A patch of protein surface that mixes acids, bases and nonpolar side chains poses two problems at once: a partner must cover the greasy parts while leaving the charges in tolerable company. The site on this fungal rhamnose mutarotase, formed by helices and nearby loops, was such a patch.

Target sequence: MPETRRIGQIIRLKPECLQAYKDCHAAAWPAVLKQIKDCNISDYSIYFDDRSYTLFATMKWTGTDFEADMESMKANPEVRRWWEMTDSMQETLVDGSTGSTDSKGWWKDLEEVFRCE

Starting binder, a 92-residue minibinder: DLEQQIQRIQQRADRYFQQFRRLNRQLEQQVRQFRQRNSRKGKGSRKGSRRVAQQERQLQQRYRQRLQEILRQQQRLEEELAALRQQRAAQD

Backbone model:
Amino acid sequence: MPETRRIGQIIRLKPECLQAYKDCHAAAWPAVLKQIKDCNISDYSIYFDDRSYTLFATMKWTGTDFEADMESMKANPEVRRWWEMTDSMQETLVDGSTGSTDSKGWWKDLEEVFRCE
Amino acid sequence: DLEQQIQRIQQRADRYFQQFRRLNRQLEQQVRQFRQRNSRKGKGSRKGSRRVAQQERQLQQRYRQRLQEILRQQQRLEEELAALRQQRAAQD
Repeated sequence: MPETRRIGQIIRLKPECLQAYKDCHAAAWPAVLKQIKDCNISDYSIYFDDRSYTLFATMKWTGTDFEADMESMKANPEVRRWWEMTDSMQETLVDGSTGSTDSKGWWKDLEEVFRCE
Repeated sequence: DLEQQIQRIQQRADRYFQQFRRLNRQLEQQVRQFRQRNSRKGKGSRKGSRRVAQQERQLQQRYRQRLQEILRQQQRLEEELAALRQQRAAQD
């Protein structure tokens, strides 16, 4: 049986990059969208808070091997190019991280405190 | 031939990515320097404050328009790459 993992994450957005960030996500690259689907990710949303300039991401993972799916995503050259662009618009909350491919992570993972099925 | 087309389009997309990164850094630097230079000029004057705010908006707008064009061109090339890669896979 596949299991549902729900993921919540935050990162800061550089204030001068807001419009560029919105523009690139309005027409995300086909190869990136395909990789997200191939890695069993769905219901992927990013929300923006204009008071703190914080991006909030939520998604569901419904695969069988989470670590393998995440390694597959990191190995995709198009995803890496996409992340280089989007990482450049963000300020990480993860000390010492150099980007989305860093083993420390780039977006900060949040604790789930409530779920209603 | 198909492999060469993919490599050529990839190189063009890479050039747009580098332009995007450079311009985004320039915008960040220009806005920071503009704000530092003008942190005191609008103090106590409504006319001066409005002029400075207008100047900053015009600066940001010029960079945002350039960045938006780069993103549009990059998106077009990434769509072309996706089509070419699908064609390559079908030949196998």

The binder met the target with two helices. From the first, F20 lay against the target's A20, M85 and M89, and D14 formed a salt bridge with its R81. From the second, L71 also reached the target's M85. Both chains had a glutamate numbered 78. All structures and outcomes described here came from computational prediction, and none was measured in an experiment.

## Round 1: Q74F + E78D

The binder's Q74 grazed the target's W29 and M85, while its E78 rested against W29, close to the target's own E78. With both replaced, predicted binding was much weaker, and the starting design was kept. The complex could not be modelled reliably, so no new contacts could be read. A shorter acid may have lacked reach, or the ring may have lacked room.

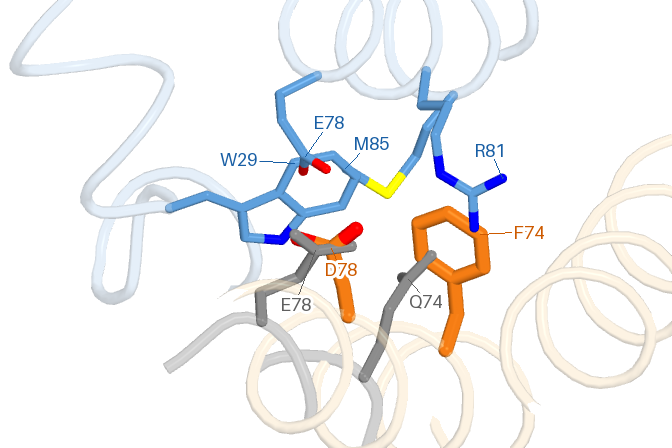
Binder edits Q74F + E78D near the target's W29, E78, R81 and M85, with old side chains in gray, new ones in orange and target residues in blue. Dashes in these pictures mark polar contacts in a single prediction; some don't hold up in repeat predictions, and the text doesn't count them.

## Round 2: Q10D

Q10, on the binder's first helix, leaned against the target's R81. The modelled interaction got much stronger with aspartate there, and this became the best design so far. D10 made a salt bridge and a backbone hydrogen bond with R81. Giving the arginine a charged partner probably outweighed the cost of placing an acid near the target's E78.

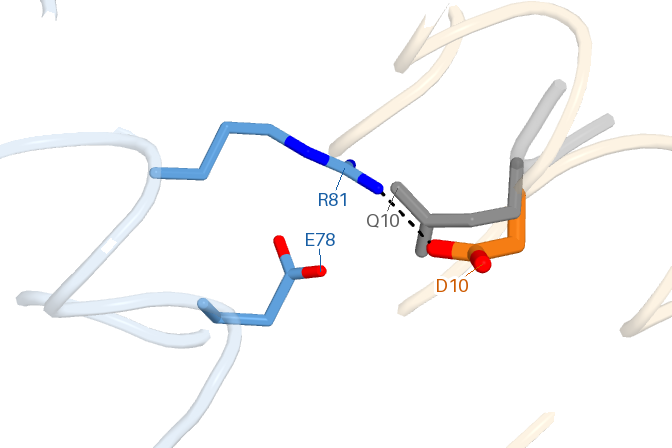
Binder edit Q10D with the target's E78 and R81.

## Round 3: F17D + A82F

The binder's F17 covered the target's R81, E84 and M85, and its A82 touched P30. The pair was predicted to improve binding, and both edits were carried forward. D17 formed a salt bridge with R81, while F82 spread across the target's P30, A31 and K34. Either the charge pairing or the wider nonpolar contact could have supplied the gain.

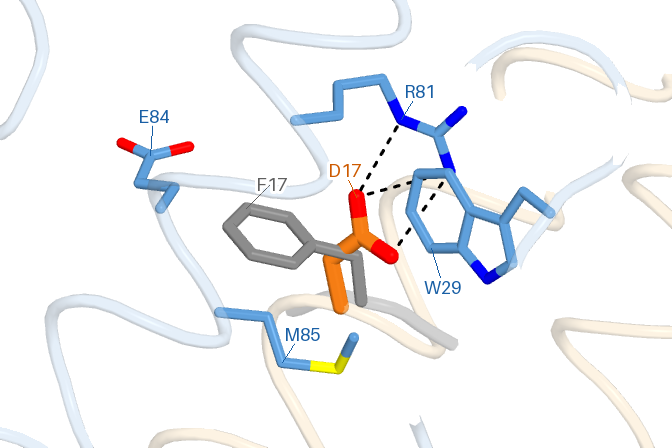
Binder edit F17D with the target's W29, R81, E84 and M85.

## Round 4: A13V + L71R

The binder's A13 only brushed the target's R81, whereas L71 sat against D23, C24 and M85. The predicted effect was negative, and the edits were dropped. V13 pressed on R81, and R71 lay against W29 and M85, hydrogen-bonding to the R81 backbone. The binder's F20 lost the target's A20 and M89. A charge in this largely nonpolar spot was a plausible cause, though valine could have contributed.

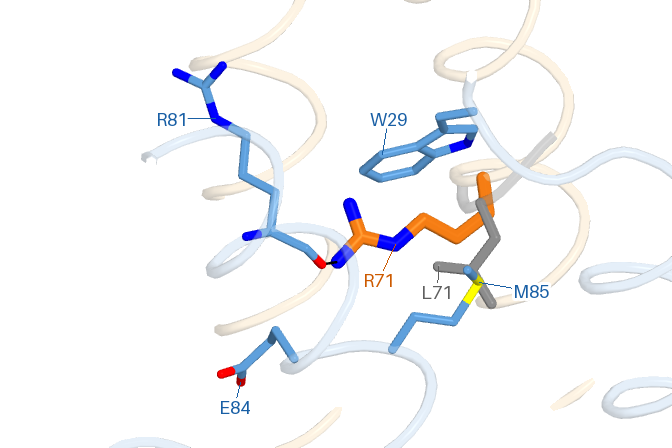
Binder edit L71R with the target's W29, R81, E84 and M85, the old binder overlaid on the new pose.

## Round 5: A13R + F82W

These edits replaced the binder's A13, at the edge of the target's R81, and F82, which covered P30, A31 and K34. Predicted binding was essentially unchanged, and neither was kept. W82 covered the same residues as phenylalanine. R13 formed a salt bridge with the target's E78 but also lay against the like-charged R81, so attraction and repulsion may have cancelled.

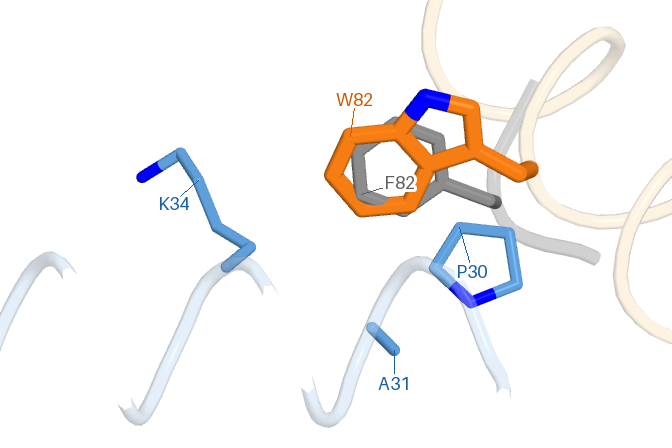
Binder edit F82W with the target's P30, A31 and K34.

## Round 6: E79R

The binder's E79 rested on the target's P30. Reversing its charge had a neutral predicted effect, and glutamate stayed. R79 kept the proline contact, and the binder's Q75 gained a hydrogen bond to the backbone of the target's A27. Charge seemed to matter little beside an uncharged ring.

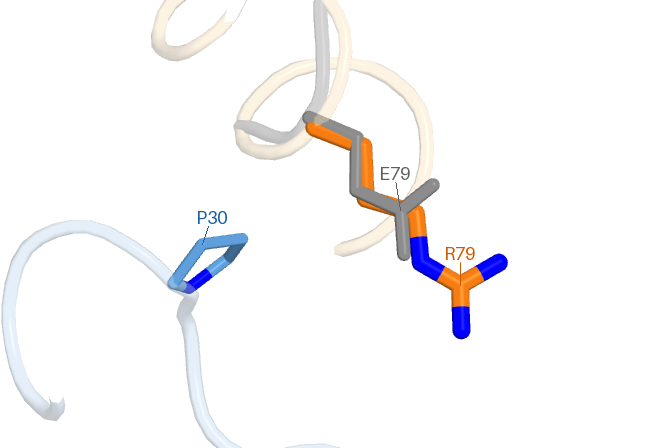
Binder edit E79R with the target's P30.

## Round 7: L27I + E78I

The binder's L27 lay against the target's E16. Its E78, besides touching W29, by now formed a salt bridge with the target's R81. The modelled interaction got much weaker, and the pair was discarded. I27 scarcely reached E16, and I78 touched W29 and R81 but could not pair with the arginine's charge. The missing salt bridge was a likely cause, although the looser contact at position 27 may have added to it.

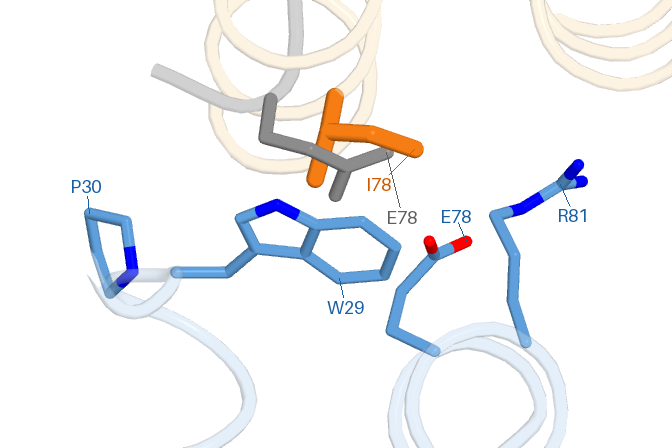
Binder edit E78I with the target's W29, P30, E78 and R81.

## Round 8: A13W

Here the binder's A13, in faint contact with the target's R81, was changed alone. Tryptophan was predicted to impair binding and was not retained. W13 reached both W29 and R81, but the binder's F20 came away from the target's A20 and M85. The rigid indole may have gained its own contacts by shifting the helix, a cost that the more flexible arginine of round 5 might have limited.

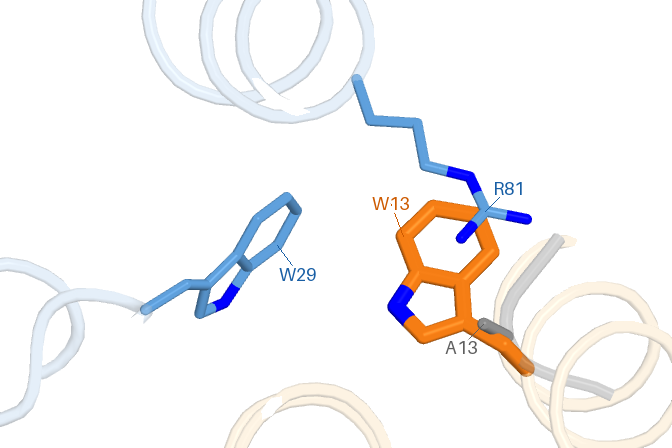
Binder edit A13W with the target's W29 and R81.

## Round 9: D17W + E28W

The binder's D17 formed a salt bridge with the target's R81, and its E28 formed one with K14 while lying against the like-charged E16. Predicted binding was weaker, so the best design so far stood. W17 touched E84 and M85 and hydrogen-bonded to E84, while W28 rested on E16. Both original salt bridges went, as did one between the binder's R21 and the target's E84. The large rings apparently repaid too little of this loss, but their effects could not be separated.

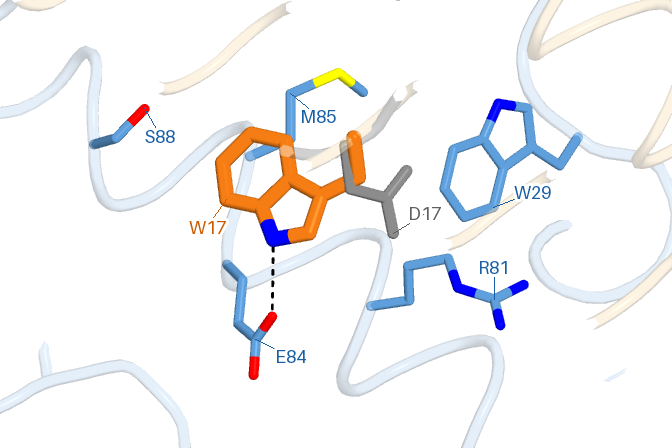
Binder edit D17W with the target's W29, R81, E84, M85 and S88.

## Round 10: F82L

The binder's F82 spanned the target's P30, A31 and K34. With leucine in its place the modelled interaction got weaker, and phenylalanine was retained. L82 reached only P30. Since tryptophan had preserved the whole patch in round 5, a broad aromatic side chain seemed to suit this position, which also suggested that A82F had contributed in round 3.

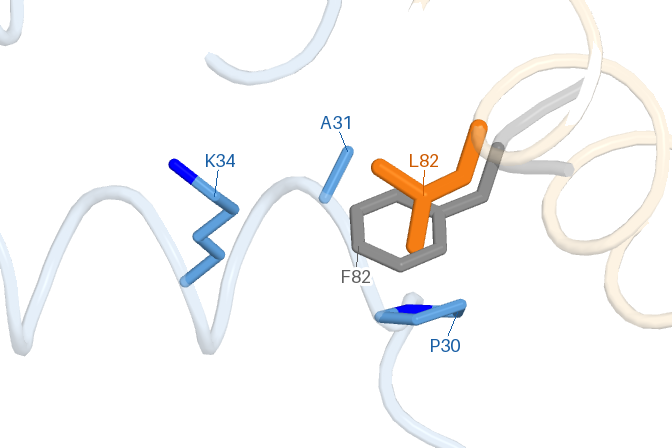
Binder edit F82L with the target's P30, A31 and K34.

## Round 11: L71W + R85Q

The binder's L71 contacted the target's D23, C24 and M85, and its R85 formed a salt bridge with the target's E78. Predicted binding stayed about level, and the pair was not adopted. W71 held the same neighbours as leucine, while Q85 lost the salt bridge and nearly all contact. Position 71 apparently accepted uncharged bulk and the bridge seemed dispensable, unless a gain at one site masked a loss at the other.

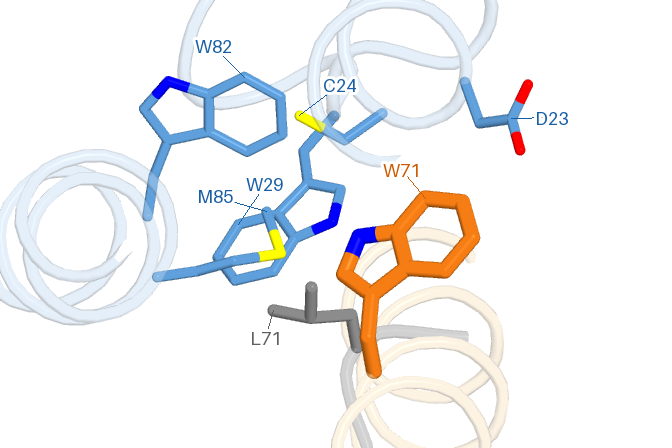
Binder edit L71W with the target's D23, C24, W29, W82 and M85, the old binder overlaid on the new pose.

## Round 12: E79P

The binder's E79, lying on the target's P30, was exchanged for proline. The modelled interaction held steady, and the edit was set aside. P79 still touched P30. Proline often disturbs a helix, and the contacts did not explain why it was tolerated, but the result agreed with round 6 that this position was permissive.

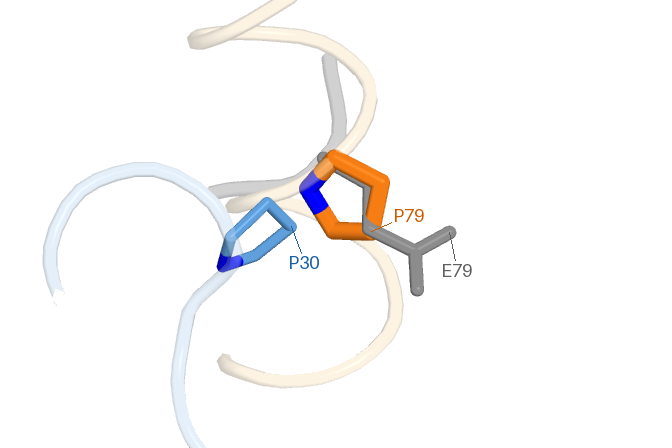
Binder edit E79P with the target's P30.

## Round 13: E3K + E28H

The binder's E3 had no lasting contact with the target, while its E28 lay between the target's oppositely charged K14 and E16. The predicted effect was positive, and both edits entered the best design so far. K3 also stayed clear of the target. H28 gave up the K14 salt bridge and hydrogen-bonded to E16, a bond that tryptophan had not made in round 9. Around the target's R81, the binder's D14 gained a salt bridge as D17 lost one. Replacing repulsion with a hydrogen bond at E16 was the likelier explanation, though E3K was never tested separately.

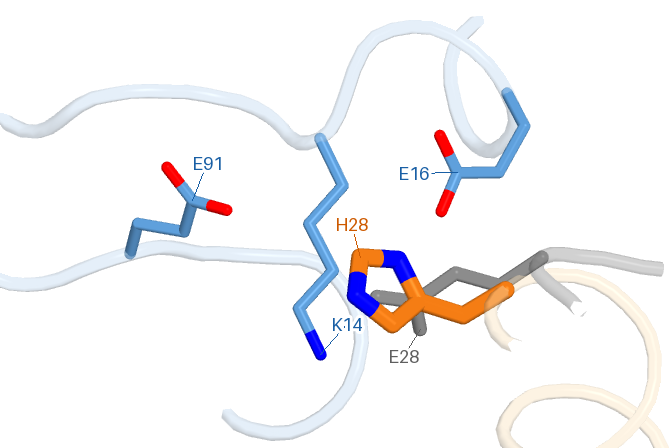
Binder edit E28H with the target's K14, E16 and E91.

## Round 14: F20W

The binder's F20 nestled against the target's A20, M85 and M89. Enlarging the ring was predicted to impair binding, and the edit was dropped. W20 kept the methionines, but both it and the binder's L71 lost the target's A20. The indole probably fitted this nonpolar patch less closely and disturbed the neighbouring packing.

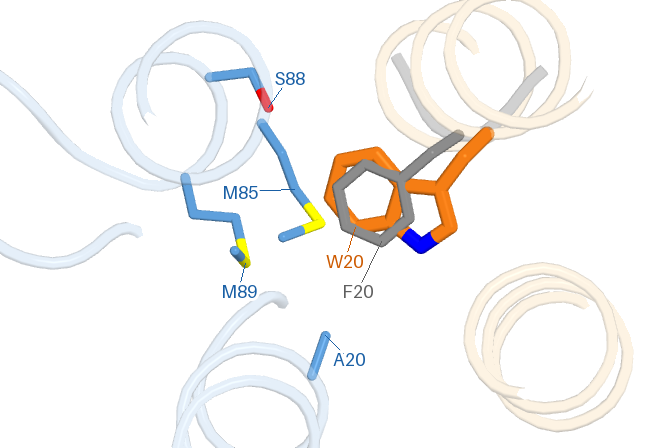
Binder edit F20W with the target's A20, M85, S88 and M89.

## Round 15: Q18R + Q73K

Neither the binder's Q18 nor its Q73 made persistent contact with the target. The predicted effect was negligible, and both glutamines stayed. The new basic side chains found no partners either, so positive charge added away from the interface seemed to offer nothing.

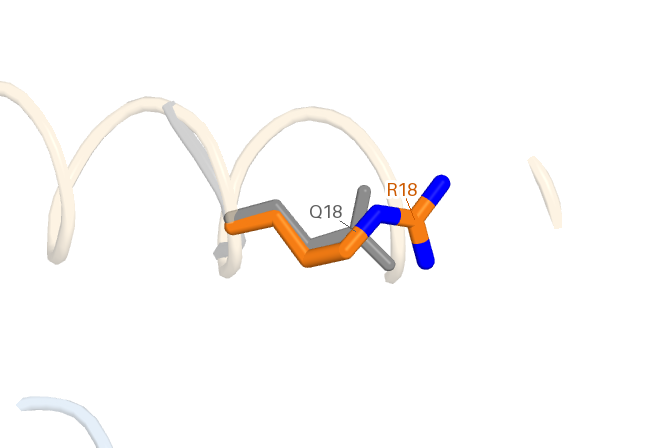
Binder edit Q18R, with no target residue close enough to be drawn.

## Round 16: E78L + E79I

The binder's E78 touched the target's W29 and paired with R81, and its E79 lay on P30. Predicted binding was far weaker, and the edits were rejected. No dependable arrangement of the complex emerged. Because position 79 had tolerated both arginine and proline, suspicion fell mainly on E78L, the third replacement of this glutamate to accompany a large predicted loss.

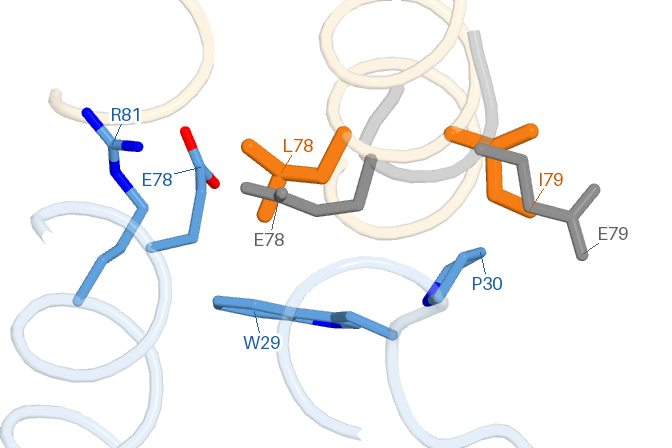
Binder edits E78L + E79I with the target's W29, P30, E78 and R81.

## Round 17: Q18R + F20W

The binder's Q18 lay clear of the target, and its F20 sat on the target's A20, M85 and M89. The modelled interaction got weaker, and neither edit was kept. R18 found no partner, and W20 and L71 again lost the target's A20. New contacts elsewhere, including a hydrogen bond from the binder's N24 to the target's S88, did not compensate. Rounds 14 and 15 pointed to tryptophan as the cause.

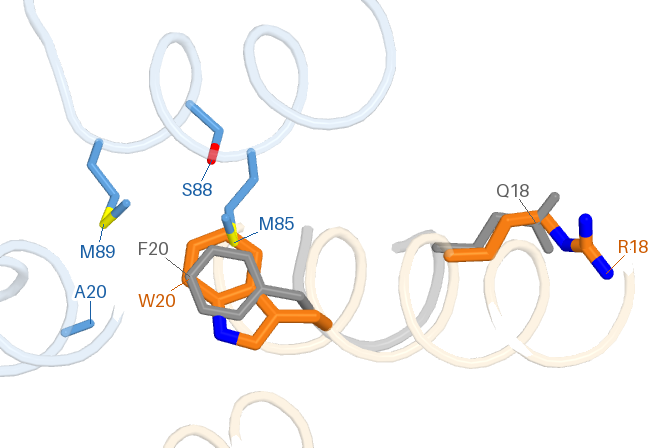
Binder edits Q18R + F20W with the target's A20, M85, S88 and M89.

## The final design and its site

The best design overall came from round 13 and carried E3K + Q10D + F17D + E28H + A82F. Its predicted binding was much stronger than that of the starting design, and its interface was modelled with confidence.

Final binder: DLKQQIQRIDQRADRYDQQFRRLNRQLHQQVRQFRQRNSRKGKGSRKGSRRVAQQERQLQQRYRQRLQEILRQQQRLEEELFALRQQRAAQD

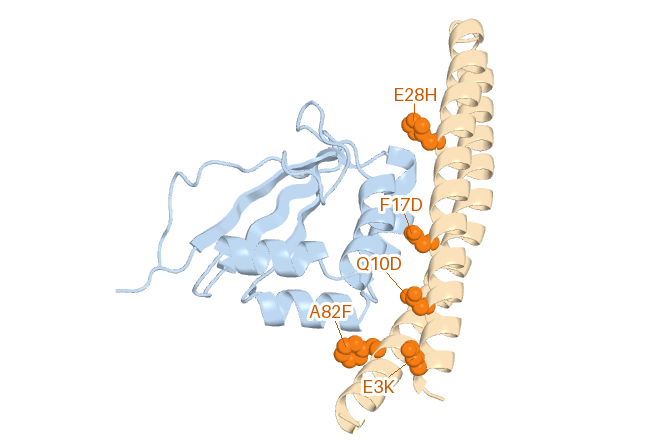
The whole final complex, with the target in pale blue, the binder in pale orange and side chains that differ from the start as orange spheres.

The predictions favored acids around the target's R81, which ended in salt bridges with the binder's D10, D14 and E78. Aspartate at position 10 gave the clearest single gain. Glutamate at binder position 78 appeared to need both its charge and its length, although it was only ever replaced alongside another edit.

Nonpolar contacts were favored at a particular size: phenylalanine at binder position 20 against the target's A20, M85 and M89, an uncharged, hydrophobic side chain at 71 against C24 and M85, and an aromatic ring at 82 across P30, A31 and K34. Beside the target's E16, the evidence leaned toward a hydrogen-bonding histidine at binder position 28. Binder positions 18, 73 and 79 seemed to leave latitude.

The predictions argued against tryptophan at binder positions 13 and 20 and leucine at 82. With less certainty, since these edits came in pairs, they also argued against arginine at 71, tryptophans at 17 and 28, and shortening or removing the acid at 78.